Client: The target is a Tc1-like transposase DDE domain-containing protein from Actinomycetes, or possibly one domain of it. The site is a stretch of strand flanked by helices.

Target sequence: MNTRAWIVFLDESGVSLLPQIRRTYAPRGRTPLLRHRLNWKRASMAGALGYHSTDPERGARLCFHLKPGSYDTTALIKVLEQMKTFYRGEQVVLVWDGLSAHWSRAMRAWVAEQDWLTLERLPAYAPELNPVELLWSSLKKRELANLAGDHLADVADATEQGIHRINHNPQLPWSFLAHTGLTIHPAHPPNLRKDQ

Starting nanobody: QVQLQESGGGLVQPGGSLRLSCAASGFDDIILSMYWVRQAPEKGLEWVSTISLSGRNTYYKESVKGRFTVSRDNAKNTLYLQMNSLKPEDAAQYYCATSPFFVGRIDGLYRGQGTQVTVSS

This is the structural model for those sequences.
């Protein structure tokens, strides 16, 4: 009997917000407004690429999350709660690196209560095995390249355009996986090491 | 904890107009994109429109382009759908929906209770 799990690779990446300082000369009796250019110093993205272990014809799945600042365990658990909804009725093997927030006591305790979710760790010496790194490279080279905005909404608009591009090109998630050299074996439990 | 409340549905003649509203509350952090979806009797959910967080990017199902306009007021956390030149095919329960952090599938979105749009002569 073949496993029916999704193999889901998750990673986070930062996005720097470019401050823009604009001076406007206000009409008499109005205070000039210096808005949106100082709201955020950075934002962080979380992306998850899912591949079905036994049925590649179901297609790859992409989940995306954006927040101001950075991720901690609490924020990541909120992401996983929403991933639970996105993968409702499915079994998920989540693959991510050994970052402390990923393997904290609170994360392990929460995951222990989840009958749909199993964690697997990427080797510390091989971050290039995560296809989500190629997702980040694609977004940063295209929609996020030369982004002039200094507000979270500008980053959100750009990344949404990138996610739409990828969703309308179903070969892209598979090319990200192929670039890592990983294979997903439909007749076996997921193998997260290289085929050697 | 997430709450979406649609309003503005009703009965209208073909060629008429309606404006739907959706009040959003109870989100933890950020509402990125918001959606209008609809469901006719005996049919599945159908995507109608999407609007980005800024409101600058809007997307429409082909059959409603030029007739429907989506907008949002982020100060009021409210989403709107202006529906003009309504056709009998547009009759459905209309839902506003959100994916606060995920983009991709309409069947995974949070939805309100919906508001009924009926188009009949």
């Amino acid at each position: 009997m073949n496993t029916r799990a999704w193999i889901v690779f998750l990673d986070e990446s930062g996005v720097s917000l470019l401050p823009q300082i604009r001076r406007t000369y206000a009409p008499r009796g109005r205070t000039p407004l210096l808005r949106h250019r100082l709201n955020w110093k950075r934002a962080s993205m979380a992306g998850a690429l899912g591949y079905h272990s036994t049925d590649p014809e179901r297609g790859a799945r992409l989940c995306f999350h954006l927040k101001p600042g950075s991720y901690d365990t609490t924020a990541l658990i909120k992401v996983l709660e929403q991933m639970k909804t996105f993968y409702r009725g499915e079994q998920v093997v989540l693959v991510w690196d050994g970052l402390s927030a990923h393997w904290s006591r609170a994360m392990r305790a929460w995951v222990a209560e989840q009958d749909w979710l199993t964690l697997e760790r990427l080797p510390a010496y091989a971050p290039e095995l995560n296809p989500v790194e190629l997702l980040w490279s694609s977004l940063k080279k295209r929609e996020l390249a030369n982004l002039a905005g200094d507000h979270l909404a500008d980053v959100a608009d750009a990344t949404e355009q990138g996610i739409h591009r990828i969703n309308h090109n179903p070969q892209l998630p598979w090319s990200f996986l192929a670039h890592t050299g990983l294979t997903i074996h439909p007749a076996h439990p997921p193998n997260l090491r290289k085929d050697q | 904890q997430v709450q979406l409340q649609e309003s503005g549905g009703g009965l209208v003649q073909p060629g008429g107009s309606l404006r739907l509203s959706c009040a959003a509350s109870g989100f933890d952090d950020i509402i990125l994109s918001m959606y209008w979806v609809r469901q006719a009797p005996e049919k599945g959910l159908e995507w109608v429109s999407t609007i980005s967080l800024s409101g600058r990017n809007t997307y429409y199902k082909e059959s409603v382009k030029g007739r429907f306009t989506v907008s949002r007021d982020n100060a009021k956390n409210t989403l709107y759908l202006q529906m003009n030149s309504l056709k009998p095919e547009d009759a459905a329960q209309y839902y506003c929906a959100t994916s606060p952090f995920f983009v991709g599938r309409i069947d995974g979105l949070y939805r309100g209770q919906g508001t009924q749009v009926t188009v009949s002569s």

How do they meet?

Consultant: The binder's CDR3 pairs with the target strand at Phe64, while CDR1 and CDR2 face an acidic helix carrying Asp154, Asp157 and Glu160. Every structure and binding effect here is computed rather than measured. Numbering is sequential along each chain.

Client: What do S33L, R56S and Y59G do?

Consultant: Computed binding goes down. In the parent, binder Ser33 hydrogen-bonds to target Glu160, Arg56 forms salt bridges with Asp154 and Asp157, and Tyr59 rests on His164. The replacements probably sacrifice these interactions, though the design cannot be placed reliably.

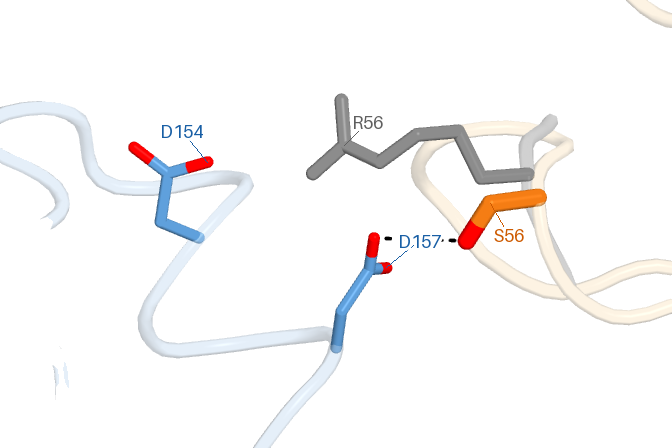
R56S beside target Asp154 and Asp157, with the old side chain gray, the new one orange and target residues blue. These views use one predicted model apiece and draw its polar contacts as dashes; the description keeps to bonds found in a majority of the models.

Client: And I30R, Y59P and F102L?

Consultant: Predicted affinity is lower. The parent's Ile30 contacts target Pro68 and Leu152, Tyr59 meets His164, and Phe102 pairs with Phe64. The new pose is uncertain, but arginine may suit that nonpolar patch poorly, and proline may distort the backbone.

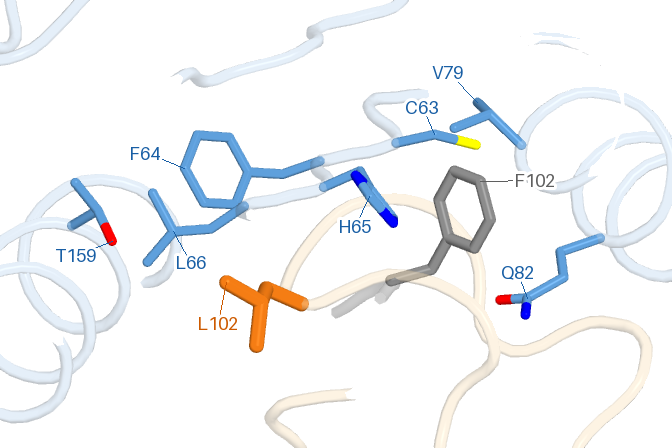
F102L laid onto the parent's pose, near target Phe64, His65 and Leu66.

Client: What about V103T alone?

Consultant: Computed binding goes up, making this the new parent. Binder Val103 only grazes target Leu62 and Asn167, whereas threonine packs against Cys63 and Phe86 and makes a backbone hydrogen bond to Asn167. Binder Phe101 also gains target Met83, suggesting a better-seated loop.

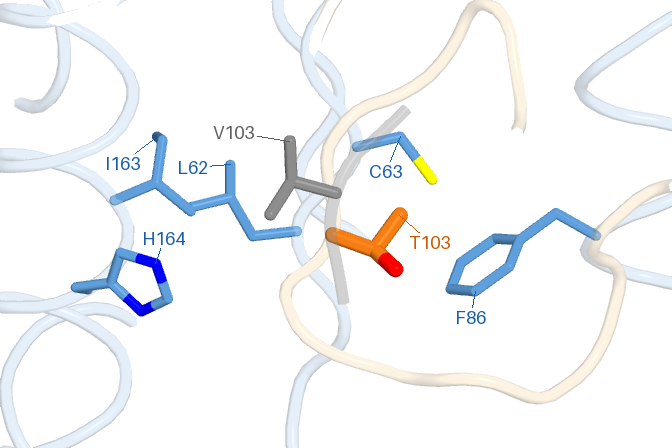
V103T near target Leu62, Cys63 and Phe86.

Client: How do N57Y, F101L and F102H fare?

Consultant: The design is superior by the score, and all three carry forward. Binder Tyr57 trades a hydrogen bond to target Gln161 for packing on Asp157 and Gln161. Leu101 keeps target Cys63, Gln82 and Met83 from phenylalanine's wider footprint, and His102 preserves the backbone pairing with Phe64. No single mutation can take the credit.

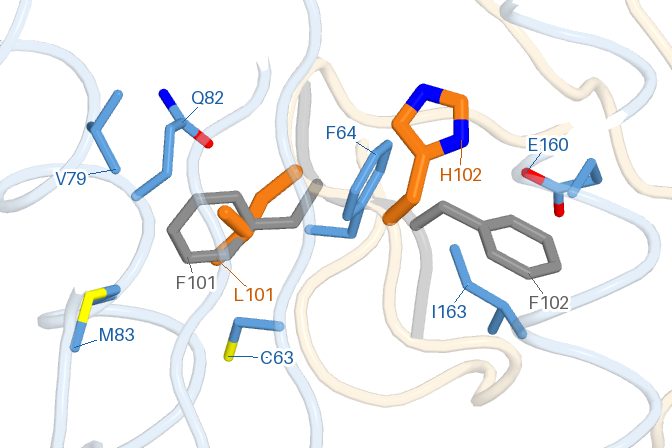
F101L and F102H among target Cys63, Phe64, Gln82, Met83 and Ile163.

Client: Next, P100L, T103S and G104Y?

Consultant: Predicted affinity is far lower. Binder Leu100 still meets target Gln82, and Tyr104 adds packing against His164 and Asn167. However, Ser103 loses threonine's contact with target Cys63 and its bond to Asn167, which may outweigh that gain.

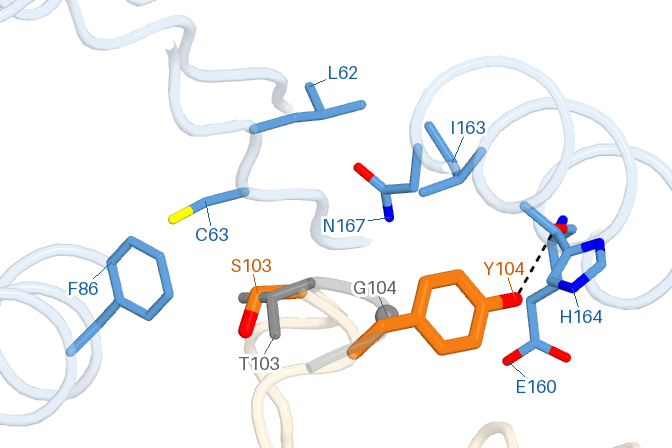
T103S and G104Y near target Cys63, Phe86, His164 and Asn167.

Client: What happens with L32F, S54Y and R105Q?

Consultant: This is expected to be a weaker binder. The pose shifts: binder position 32 loses target Leu66 and Ala156, Tyr54 exchanges hydrogen bonds to Asp157 for contact with Ala153, and Gln105 loosens from Phe86. The bulky rings may be hard to accommodate.

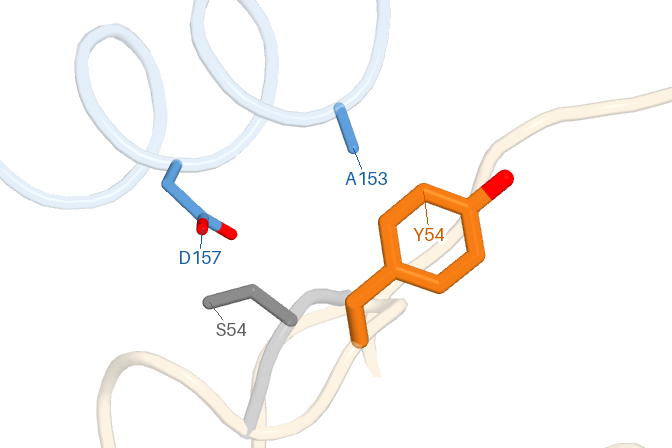
S54Y beside target Ala153 and Asp157.

Client: And L32E with S52N?

Consultant: Computed binding goes down. Binder Asn52 keeps serine's hydrogen bond to target Asp157, but Glu32 gives up leucine's contacts with Leu66 and Ala156. A carboxylate is plausibly a poor match for those nonpolar neighbors.

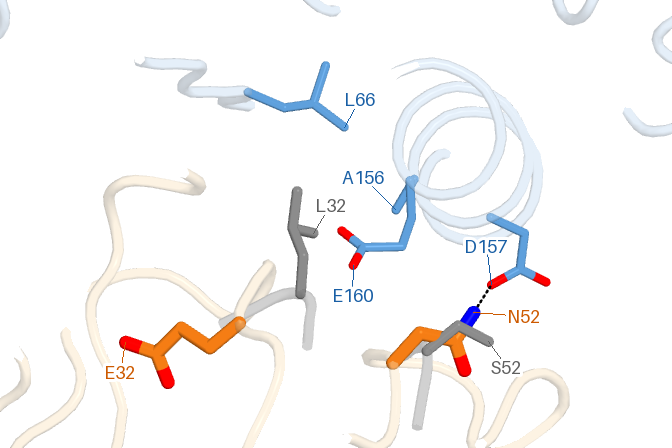
L32E and S52N near target Leu66, Ala156 and Asp157.

Client: What about L32F, S54V and L101R?

Consultant: The design is far inferior by the score, with no trustworthy pose. Binder Val54 lacks the hydroxyl that bonded to target Asp157, Phe32 enlarges the side chain beside Leu66, and Arg101 brings charge where leucine met Cys63 and Met83. Any of these could contribute.

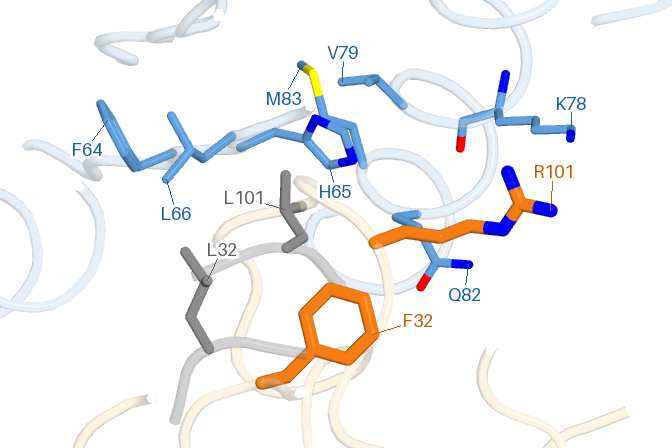
L101R and L32F laid onto the parent's pose, near target Leu66, Gln82 and Met83.

Client: How about S33G, L53F and S54K?

Consultant: Predicted affinity is higher, so this becomes the parent. Binder Lys54 lies along target Ala153, Asp154 and Asp157, forming a salt bridge with Asp154. Phe53 loses target Ala156 but gains a backbone hydrogen bond to Asp157. These gains seem to outweigh Gly33 losing the bond to target Glu160.

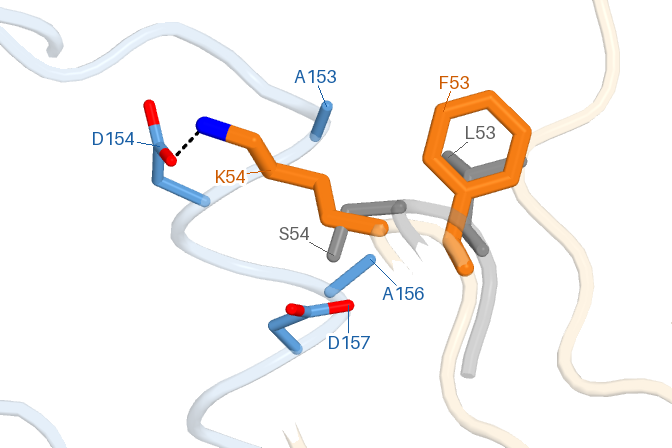
S54K and L53F beside target Ala153, Asp154, Ala156 and Asp157.

Client: What do Y35D, G55R and G104D give?

Consultant: A binder expected to be weaker. Unlike glycine, its Asp104 hydrogen-bonds to the backbone of target Leu62, but Arg55 still only skims Asp157, and Asp35 loses a faint contact with Glu160. Adding acid near an acidic helix may be the cost.

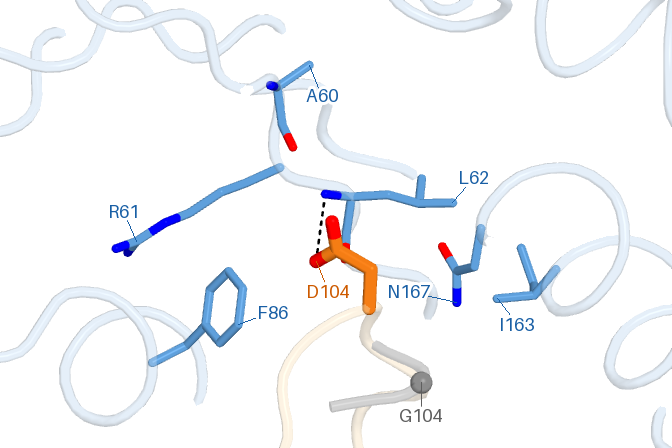
G104D near target Arg61, Leu62 and Asn167.

Client: And Y35F with S99K?

Consultant: Computed binding goes down sharply. The parent's Tyr35 and Ser99 merely brush target Glu160 and Gln82, respectively, and neither replacement holds a lasting contact. The contacts don't explain so large a drop.

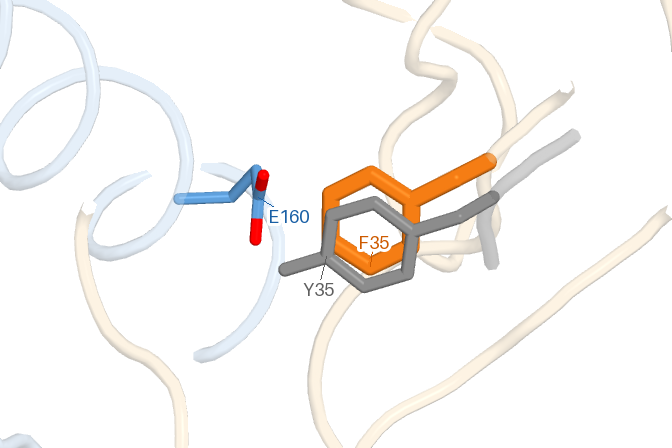
Y35F beside target Glu160.

Client: What about G33M and G104Y?

Consultant: That design is inferior by the score. Where the glycines hardly reach the target, binder Met33 packs against Glu160, and Tyr104 hydrogen-bonds to His164 and touches Asn167 and His168. Binder His102 loses a hydrogen bond to target Glu160, so the added bulk may disturb existing interactions.

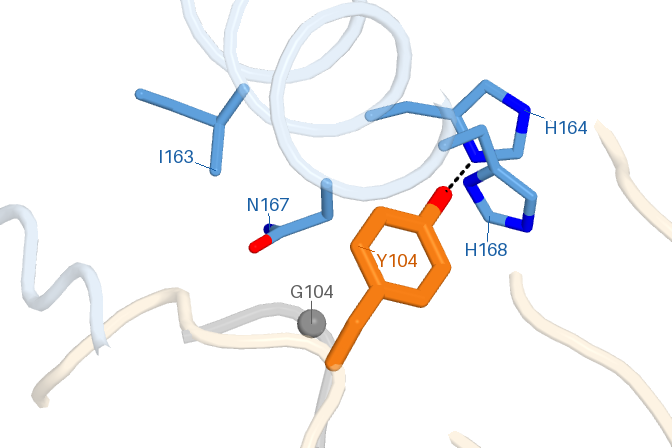
G104Y near target His164, Asn167 and His168.

Client: And R105D alone?

Consultant: Predicted affinity is essentially unchanged, and the parent stays. Binder Arg105 sits near the like charge of target Arg61; aspartate makes a salt bridge there and keeps contact with Phe86. The cost of shedding water may offset the attraction.

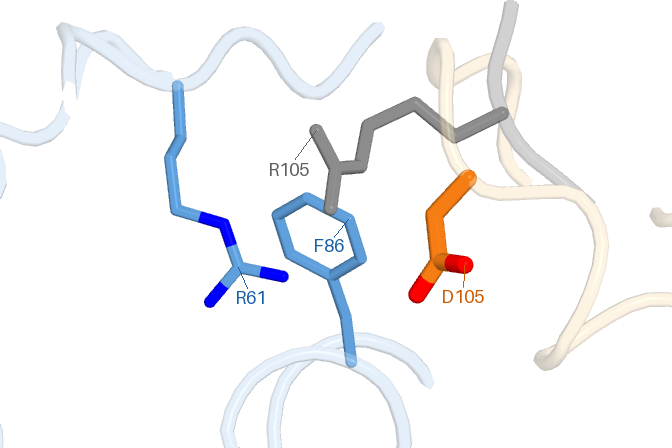
R105D beside target Arg61 and Phe86.

Client: How do G33S and F53A fare?

Consultant: This is expected to be a stronger binder, and it becomes the parent. Its restored Ser33 hydrogen-bonds to target Glu160 again, although His102 loses its own bond there. Binder Ala53 gives up target Ala153 but keeps the backbone bond to Asp157, suggesting the ring is dispensable.

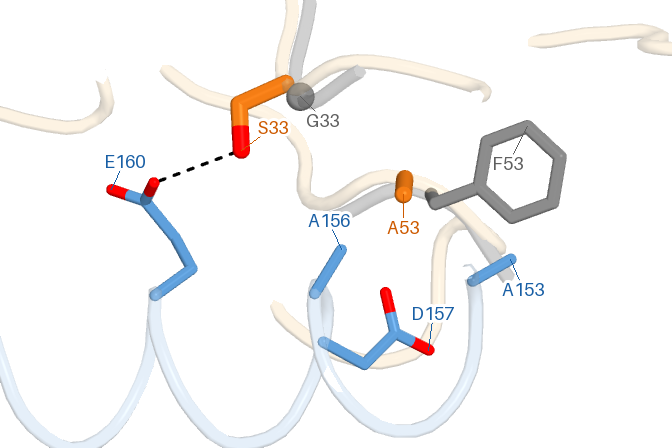
F53A and G33S near target Ala153, Asp157 and Glu160.

Client: What about I30Y, G55K and D107W?

Consultant: Predicted affinity is much lower. Binder Tyr30 loses isoleucine's snug contact with target Pro68 and Leu152, Lys55 stays marginal at Asp157, and Trp107 adds Arg61 to its Phe86 contact. The lost nonpolar packing is one possible cause.

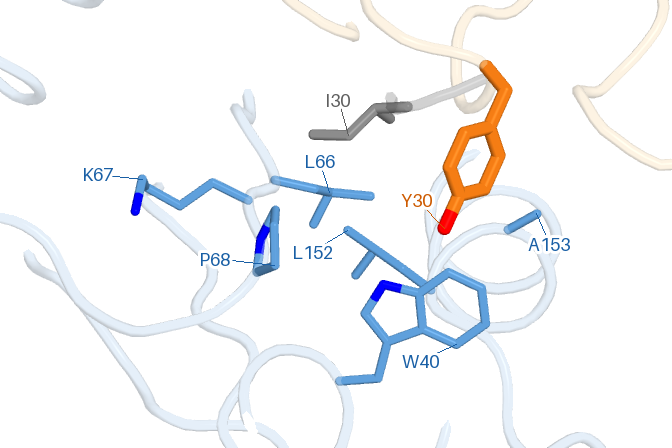
I30Y near target Pro68, Leu152 and Ala153.

Client: And K54S, P100Q and G108F?

Consultant: Computed binding goes down steeply. Binder Ser54 hydrogen-bonds to target Asp157 but forfeits the Asp154 salt bridge, while Gln100 loses proline's packing against Gln82. Phe108 settles onto target Phe86, apparently without making up for those losses.

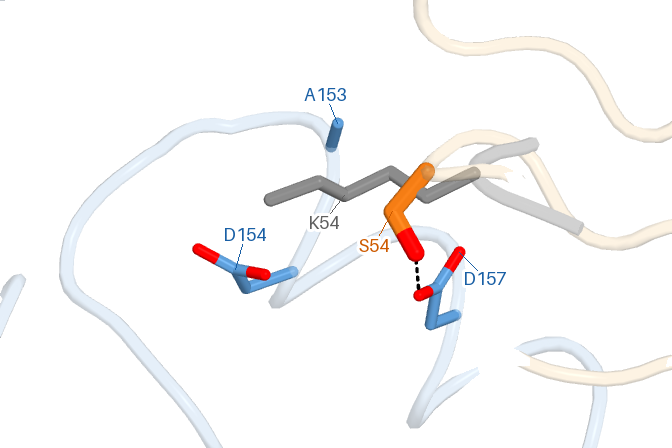
K54S beside target Ala153, Asp154 and Asp157.

Client: Which design is best overall?

Consultant: The one produced by G33S and F53A, whose predicted affinity is far higher than the start's and whose interface is confidently modelled. Its net mutations are L53A, S54K, N57Y, F101L, F102H and V103T.

Final sequence: QVQLQESGGGLVQPGGSLRLSCAASGFDDIILSMYWVRQAPEKGLEWVSTISAKGRYTYYKESVKGRFTVSRDNAKNTLYLQMNSLKPEDAAQYYCATSPLHTGRIDGLYRGQGTQVTVSS

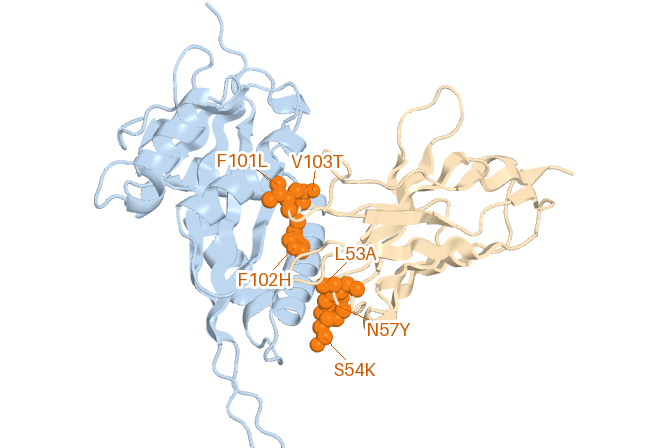
The final complex, with the target pale blue, the binder pale orange and side chains that differ from the start as orange spheres.

Client: What does this target want from a binder?

Consultant: Along the acidic helix, the predictions favor small hydrogen-bond donors and positive charge: binder Ser33 and Ser52 for target Glu160 and Asp157, and Lys54 and Arg56 for Asp154. Nearby, binder tyrosines 57 and 59 cover target Gln161 and His164, while aliphatic Ile30 fits Pro68 and Leu152.

At the strand, they favor backbone pairing between binder position 102 and target Phe64, with compact Pro100, Leu101 and Thr103 covering target Cys63, Gln82, Met83 and Phe86. Only Thr103 shows its benefit in isolation.

They disfavor aromatic or acidic replacements for binder Leu32, larger residues at Gly104 and changes to Tyr35, although all come from combined mutations. Extra contacts, even a new salt bridge, do not by themselves ensure higher predicted affinity.